The antibody covers a mixed surface on the Sen15 domain-containing tRNA-splicing endonuclease subunit from Puccinia: several strands, the helices beside them, and loops rich in glycine and proline.

The target sequence is: MSEETNERTLREAADEVPAQAASLLHAFSDLTAAQGWKHVKVQTFPTGRPSPSRLAILRGTPSPSGGERIVYPMSLHQPTNFQTLSEIFPAIGLGPGSKVLLAIVSSDSSIVYYELSEGIVSPKEVPE

The starting Fv, VH and VL, is: VH: QVQLQQPGAELVKPGASVKLSCKASGYNFTYFPMHWVKQRPGHGLEWIGEINPYRGRTNYNEKIQKKATLTADKSSSTAFMQLSSLTSEDSAVYYCARIIKVSYDVVWGAGTTVTVSS VL: DILLTQSPAILSVSPGERVSFSCRASQSKFIEVHWYQQRTNGSPRLLIKYNDELESGIPSRFSGSGSGTDFTLSINSVESEDIANYYCQQVNYFPFTFGSGTKLEIK

A model of the two together, with the target as the first chain:
């Protein structure tokens, strides 16, 4: 996928997830430009709920020998309750024991990554 | 090996109900939504809905009459679709499918042929 | 709802010809399509996912392309085993929808 096509696809996805739009764009840039992840792809899914009605994730490969990882971008001040976090797995088709990285983006655009498993959240700098 | 087992056929009378089963094996049943799809003879594929067995959450195609009720039994790794008030329009093959949306990894059952006849 | 319209309804070609299947979405939204083959009395078989990703185990004569509202499945050299119905599907918006279908016939 060309850089121009990736830019258009990323903006189309961001338009559909206004609550995640800024964090999605910042996380995409961090993963591709700063962290050197390969084959980073944005995806959006319906939640089956009225708010939010959609969510976005990033998937990509941190290293050539590593498996693909899933990243859920969100802002630091975004309201998040336990029910919202527990729905990430069903909405994207992953179950307990699967791991999702939270990319928490603060107002100064800094990003902290946390590993989320069902019921457990662990801090991480950058996943490998 | 991931497999979805469905009974081959169900013969039912108009006005009755039928409960179709889809038994999953080869993966953790509670991790992924199960989808149901209808195909009438000579017609295309029509999405009915999905159920996530983890918490029993469902999403239905509202344009297809609310004829179907989706349930799941975690202990038997079996998804169910109950069809009620059957008419000839309900005669079709009904598939279950496990669709992992992130990777679009899919497995289809062989389908159950439902025949609604007096 | 996002309607997927496939054209033509029937394609009739000779063995070895290149064929293309069209799928058009009713709305200009962010969607990606998945392509299925269904032989008579068979379950749907995934060919292409996310517009252009060839599914593992599918012959390389199958390919996909497109974005926006227009999507294409292609077979670069049709074989007799390719006689089937072909469907596109989207899972980006509820209700999930399948295309109207195109039947491939071999002369």

Numbering is sequential along each chain, and residues without a VH or VL label belong to the target. Every structure here, and every gain, loss or lack of change in binding, is a computational estimate rather than a measurement.

The first design swaps VH asparagine 52 to isoleucine and is predicted to improve binding. The asparagine only grazes Pro90, whereas the isoleucine rests against Ala91. A nonpolar side chain probably suits these neighbours, whose own side chains cannot hydrogen-bond. This becomes the parent sequence, the best so far and the basis for further swaps.

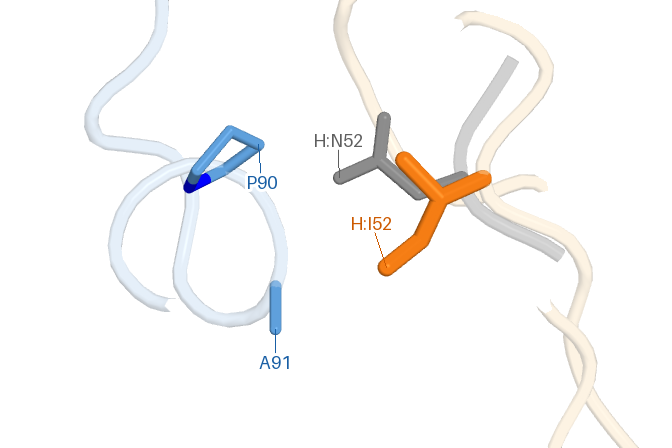
VH asparagine 52 to isoleucine beside Pro90 and Ala91, with the old side chain gray, the new one orange and target residues blue. Throughout, dashed lines are the polar contacts of just the one model drawn; only those that persist from model to model count as bonds in the text.

With VH serine 103 to tyrosine, predicted binding is unchanged. The serine has no lasting contact and the ring reaches Ile70, but VH Ile52 loses Ala91, so gains and losses may cancel. The parent sequence stays.

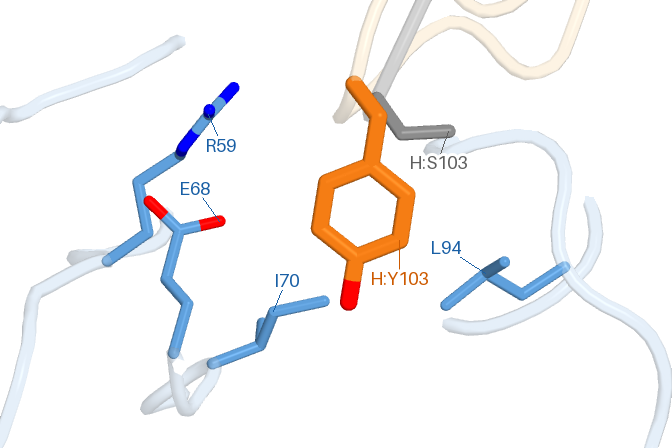
VH serine 103 to tyrosine, with Arg59, Glu68, Ile70 and Leu94.

Swapping VH phenylalanine 32 to tyrosine also leaves predicted binding level. Either ring lies against Gly93, and the added hydroxyl finds no partner. The swap is not kept.

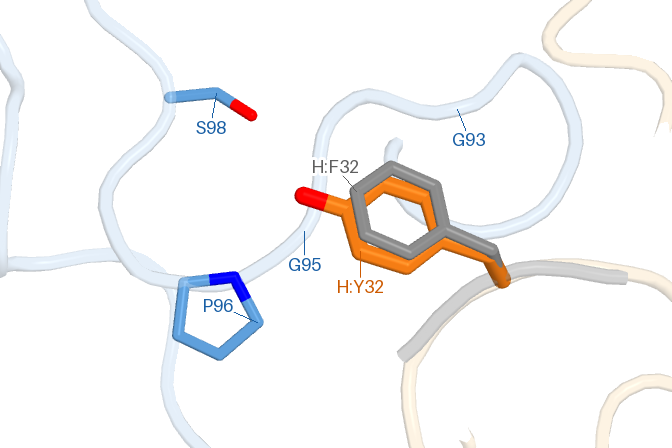
VH phenylalanine 32 to tyrosine, with Gly93, Gly95, Pro96 and Ser98.

Pairing VH tyrosine 31 to asparagine with VL tyrosine 50 to isoleucine is predicted to improve binding. VH Asn31 keeps the tyrosine's contact with Pro96 and adds hydrogen bonds to the backbone of Gly95 and Pro96. VL Ile50 gives up a hydrogen bond to Gln43 and only brushes that area. A closer fit to the loop is plausible, but neither swap can be credited alone. Both enter the parent sequence.

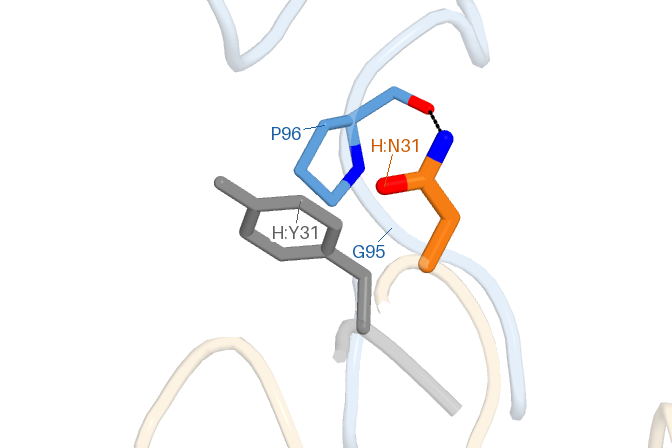
VH tyrosine 31 to asparagine, with Gly95 and Pro96.

When VH valine 102 to arginine is combined with VL phenylalanine 30 to glutamine, predicted binding is sharply reduced. No reliable pose emerges, so only the old contacts can guide us. The valine sits among Ile57, Ile70, Ile92 and Leu94, a greasy pocket likely to resist a long, charged side chain. The phenylalanine covers Thr9, Ala13, Val42 and Gln43. Either replacement could be responsible, and both are dropped.

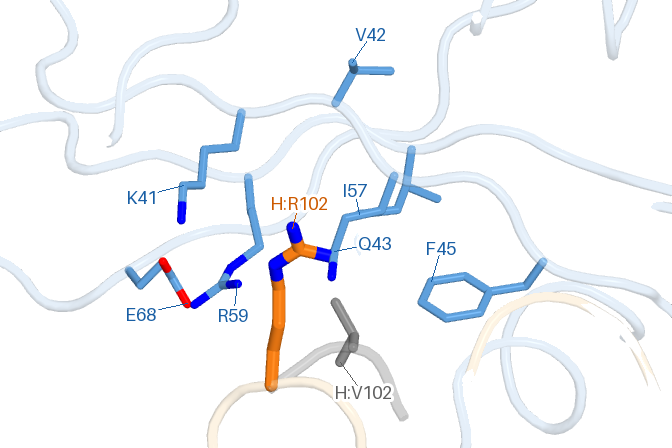
VH valine 102 to arginine, laid onto the earlier design's pose, with Lys41, Val42, Gln43, Phe45, Ile57, Arg59 and Glu68.

Shortening VL glutamate 32 to aspartate has no appreciable effect on predicted binding. The hydrogen bond to Gln43 goes, while VL Asp52 gains a salt bridge to Lys41 that may compensate. The glutamate stays.

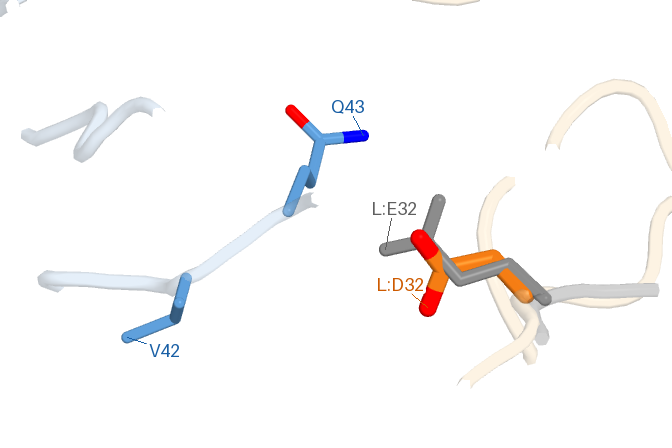
VL glutamate 32 to aspartate, with Val42 and Gln43.

For VH asparagine 31 to aspartate, predicted binding is again unchanged. The aspartate keeps the main-chain bond to Gly95 and still touches Pro96, but loses the hydrogen bond to its backbone. That bond appears dispensable, though the parent sequence retains asparagine.

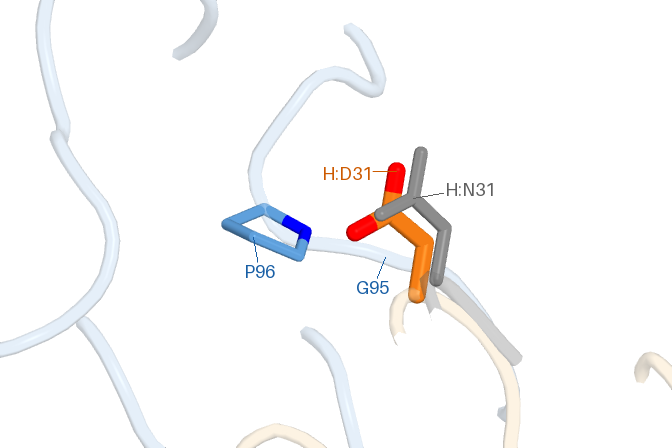
VH asparagine 31 to aspartate, with Gly95 and Pro96.

Together, VL asparagine 92 to tyrosine and VL phenylalanine 94 to glycine are predicted to impair binding severely. The modelled complex is too uncertain to read. In the parent sequence, the asparagine bonds to the Thr44 backbone and the phenylalanine lies against Pro46. Tyrosine may crowd the former site, while glycine removes a ring and may loosen the loop. Neither is kept.

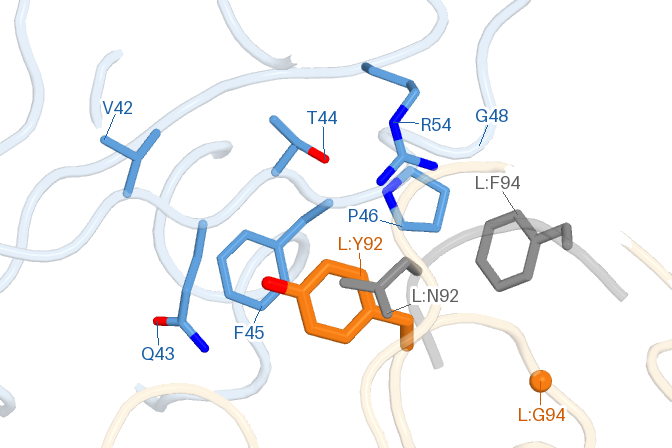
VL asparagine 92 to tyrosine and VL phenylalanine 94 to glycine, with Val42, Gln43, Thr44, Phe45, Pro46, Gly48 and Arg54.

Trimming VH tyrosine 54 to alanine leaves predicted binding about the same. Contacts with Pro90, Gly95 and Pro96 vanish, as do a hydrogen bond to the Leu94 backbone and both bonds from VH Asn31. Small rearrangements nearby hardly explain such tolerance, so this edge may contribute less than its contacts suggest. The tyrosine remains.

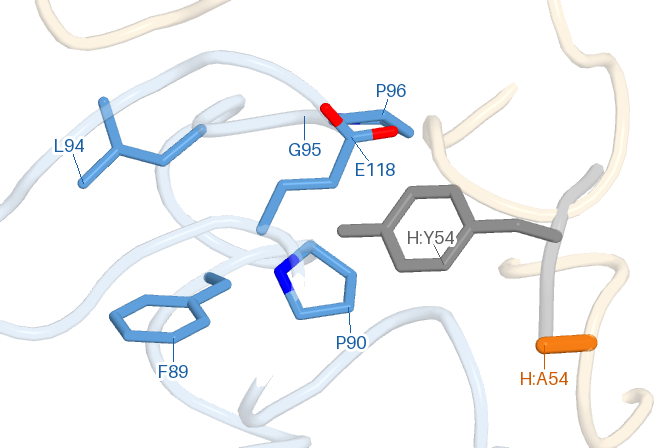
VH tyrosine 54 to alanine, with Phe89, Pro90, Leu94, Gly95, Pro96 and Glu118.

The swap of VL aspartate 52 to asparagine is neutral for predicted binding and is set aside. The aspartate merely skims Lys41 and the asparagine makes no stable contact, so the charge probably does little here.

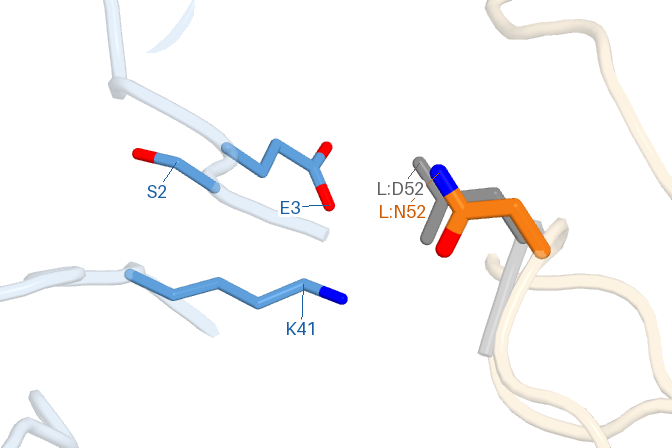
VL aspartate 52 to asparagine, with Ser2, Glu3 and Lys41.

A design carrying VH phenylalanine 32 to glutamine and VH tyrosine 54 to serine shows no real change in predicted binding. The glutamine trades packing against Leu94 for contact with Gly95 and a hydrogen bond to the Gly93 backbone, while the serine falls out of contact. This loop seems to accept polar partners as well as rings. The parent sequence stands.

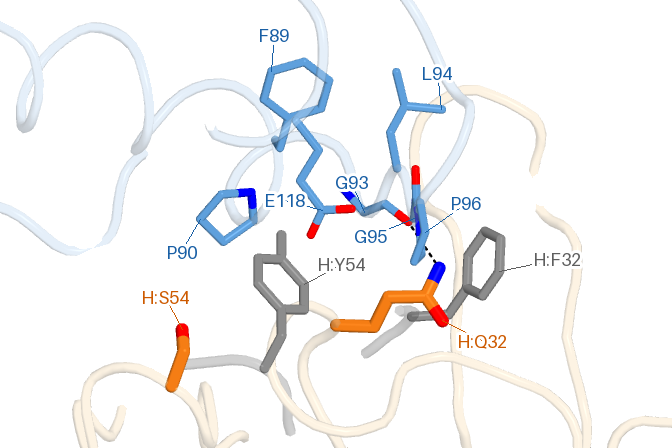
VH tyrosine 54 to serine and VH phenylalanine 32 to glutamine, with Phe89, Pro90, Gly93, Leu94, Gly95, Pro96 and Glu118.

Combining VH phenylalanine 32 to tyrosine with VL lysine 29 to valine is predicted to impair binding. The tyrosine spreads over Gly93 to Gly95 and bonds to the Gly95 backbone, but the pose shifts and VH Asn31 and VH Tyr54 each lose a hydrogen bond. The valine gives up the lysine's slight contact with Glu16. Since the tyrosine is neutral in an earlier background, the lost positive charge is a suspect, though an unproven one. Both swaps are discarded.

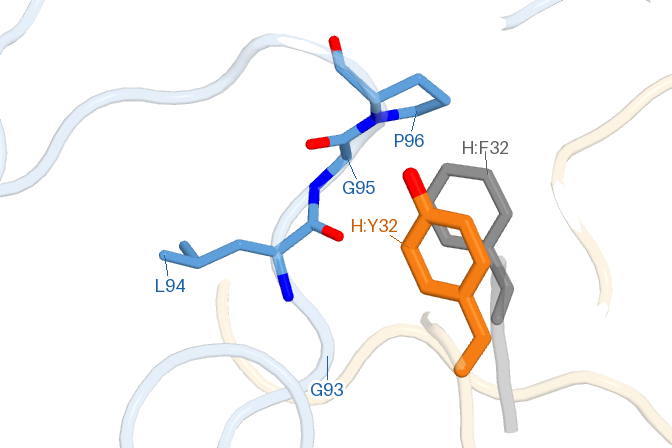
VH phenylalanine 32 to tyrosine, with Gly93, Leu94, Gly95 and Pro96.

With VH asparagine 31 to serine and VH lysine 101 to arginine, predicted binding holds steady. The serine preserves both hydrogen bonds to the loop. The arginine keeps the lysine's contacts with Phe45, Ala91 and Ile92 and adds a bond to the Pro46 backbone. Either long, basic side chain seems adequate, and neither swap is adopted.

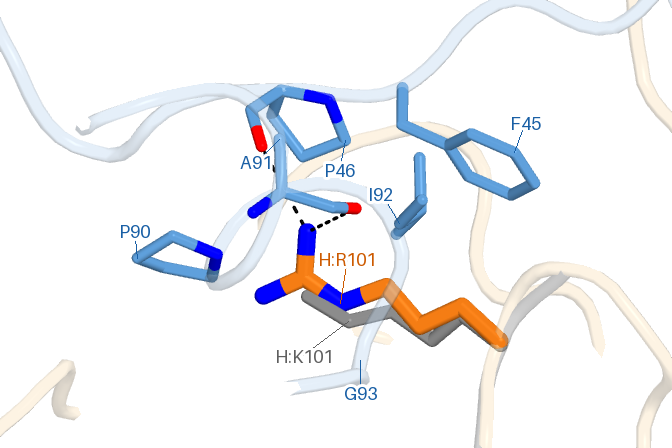
VH lysine 101 to arginine, with Phe45, Pro46, Pro90, Ala91, Ile92 and Gly93.

Predicted binding is reduced by VH valine 102 to isoleucine together with VL asparagine 92 to methionine. The isoleucine retains the valine's contacts and adds Phe45. The methionine touches Thr44 but cannot replace the asparagine's hydrogen bond to its backbone. That loss or crowding in the pocket could explain the result, and the parent sequence keeps both original residues.

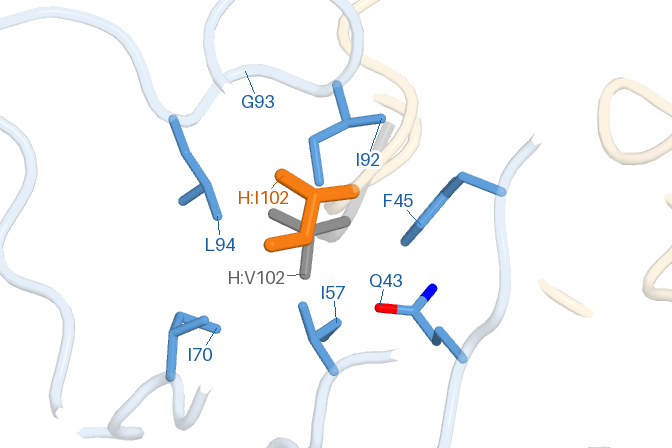
VH valine 102 to isoleucine, with Gln43, Phe45, Ile57, Ile70, Ile92, Gly93 and Leu94.

Bringing VH serine 103 to tyrosine together with VL tyrosine 93 to histidine is predicted to improve binding. VH Tyr103 again reaches Ile70. VL His93 still lies against Arg54 and now hydrogen-bonds to it, replacing the old bond to Glu16. The VH swap alone is neutral in an earlier background, which points toward the histidine or the combination without settling it. Both join the parent sequence.

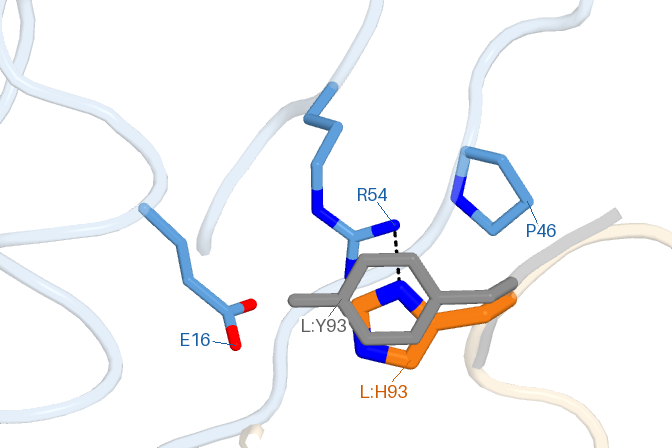
VL tyrosine 93 to histidine, with Glu16, Pro46 and Arg54.

For VH tyrosine 103 to leucine with VL phenylalanine 30 to serine, predicted binding is reduced. The leucine loses Ile70 and only grazes Arg59 and Glu68. The serine keeps the main-chain bond to Glu16 but none of the ring's packing against Thr9, Val42, Gln43 and Thr44. Lost buried surface is the likely cause, though the two swaps cannot be separated. Neither is carried forward.

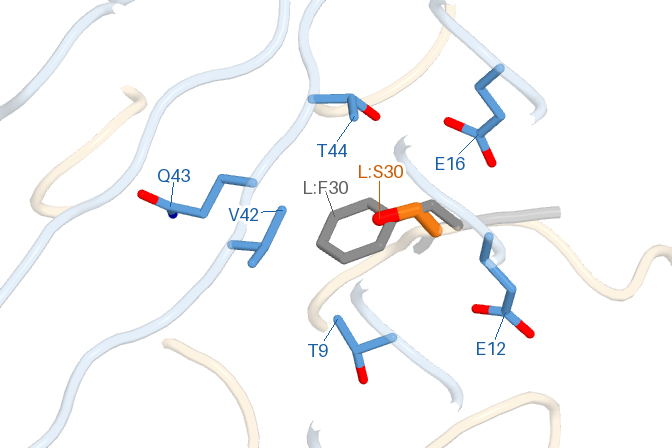
VL phenylalanine 30 to serine, with Thr9, Glu12, Glu16, Val42, Gln43 and Thr44.

The best design overall therefore carries VH Asn31, Ile52 and Tyr103 with VL Ile50 and His93. Its predicted binding is greatly improved over the start, and its interface is modelled with confidence.

Its sequence is: VH: QVQLQQPGAELVKPGASVKLSCKASGYNFTNFPMHWVKQRPGHGLEWIGEIIPYRGRTNYNEKIQKKATLTADKSSSTAFMQLSSLTSEDSAVYYCARIIKVYYDVVWGAGTTVTVSS VL: DILLTQSPAILSVSPGERVSFSCRASQSKFIEVHWYQQRTNGSPRLLIKINDELESGIPSRFSGSGSGTDFTLSINSVESEDIANYYCQQVNHFPFTFGSGTKLEIK

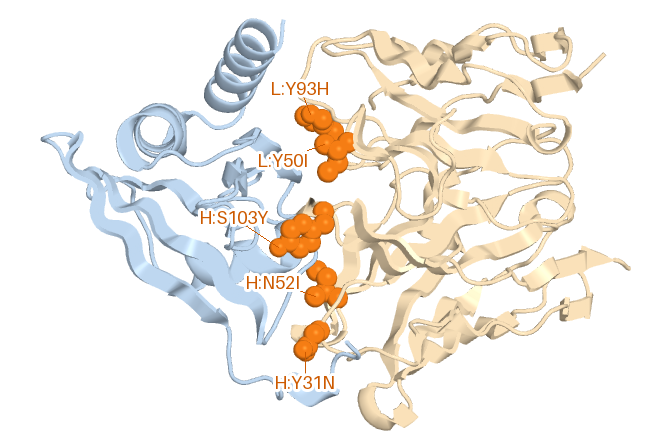
The whole final complex, with the target pale blue, the binder pale orange and side chains that differ from the start as orange spheres.

For this target, the predictions favor a compact hydrophobic residue at VH 102, set against Ile70, Ile92 and Leu94, with its backbone bonded to Gln43, Arg59 and Ile92. Beside it, they favor lysine or arginine at VH 101 over Phe45, and a nonpolar VH 52 near Pro90 and Ala91. On VL, they favor aromatic rings at 30, between the first helix and the strand, and at 94 against Pro46, with asparagine at 92 bonding to the Thr44 backbone. Histidine at VL 93 facing Arg54 and tyrosine at VH 103 over Ile70 are favored as a pair.

The Gly93 to Pro96 loop is more forgiving in these models, accepting several small polar residues at VH 31 and the loss of the ring at VH 54. The swaps to avoid are those that put charge or bulk at VH 102, strip the rings from VL 30 or 94, or replace VL Asn92 or VL Lys29, bearing in mind that each of these warnings comes from a paired swap.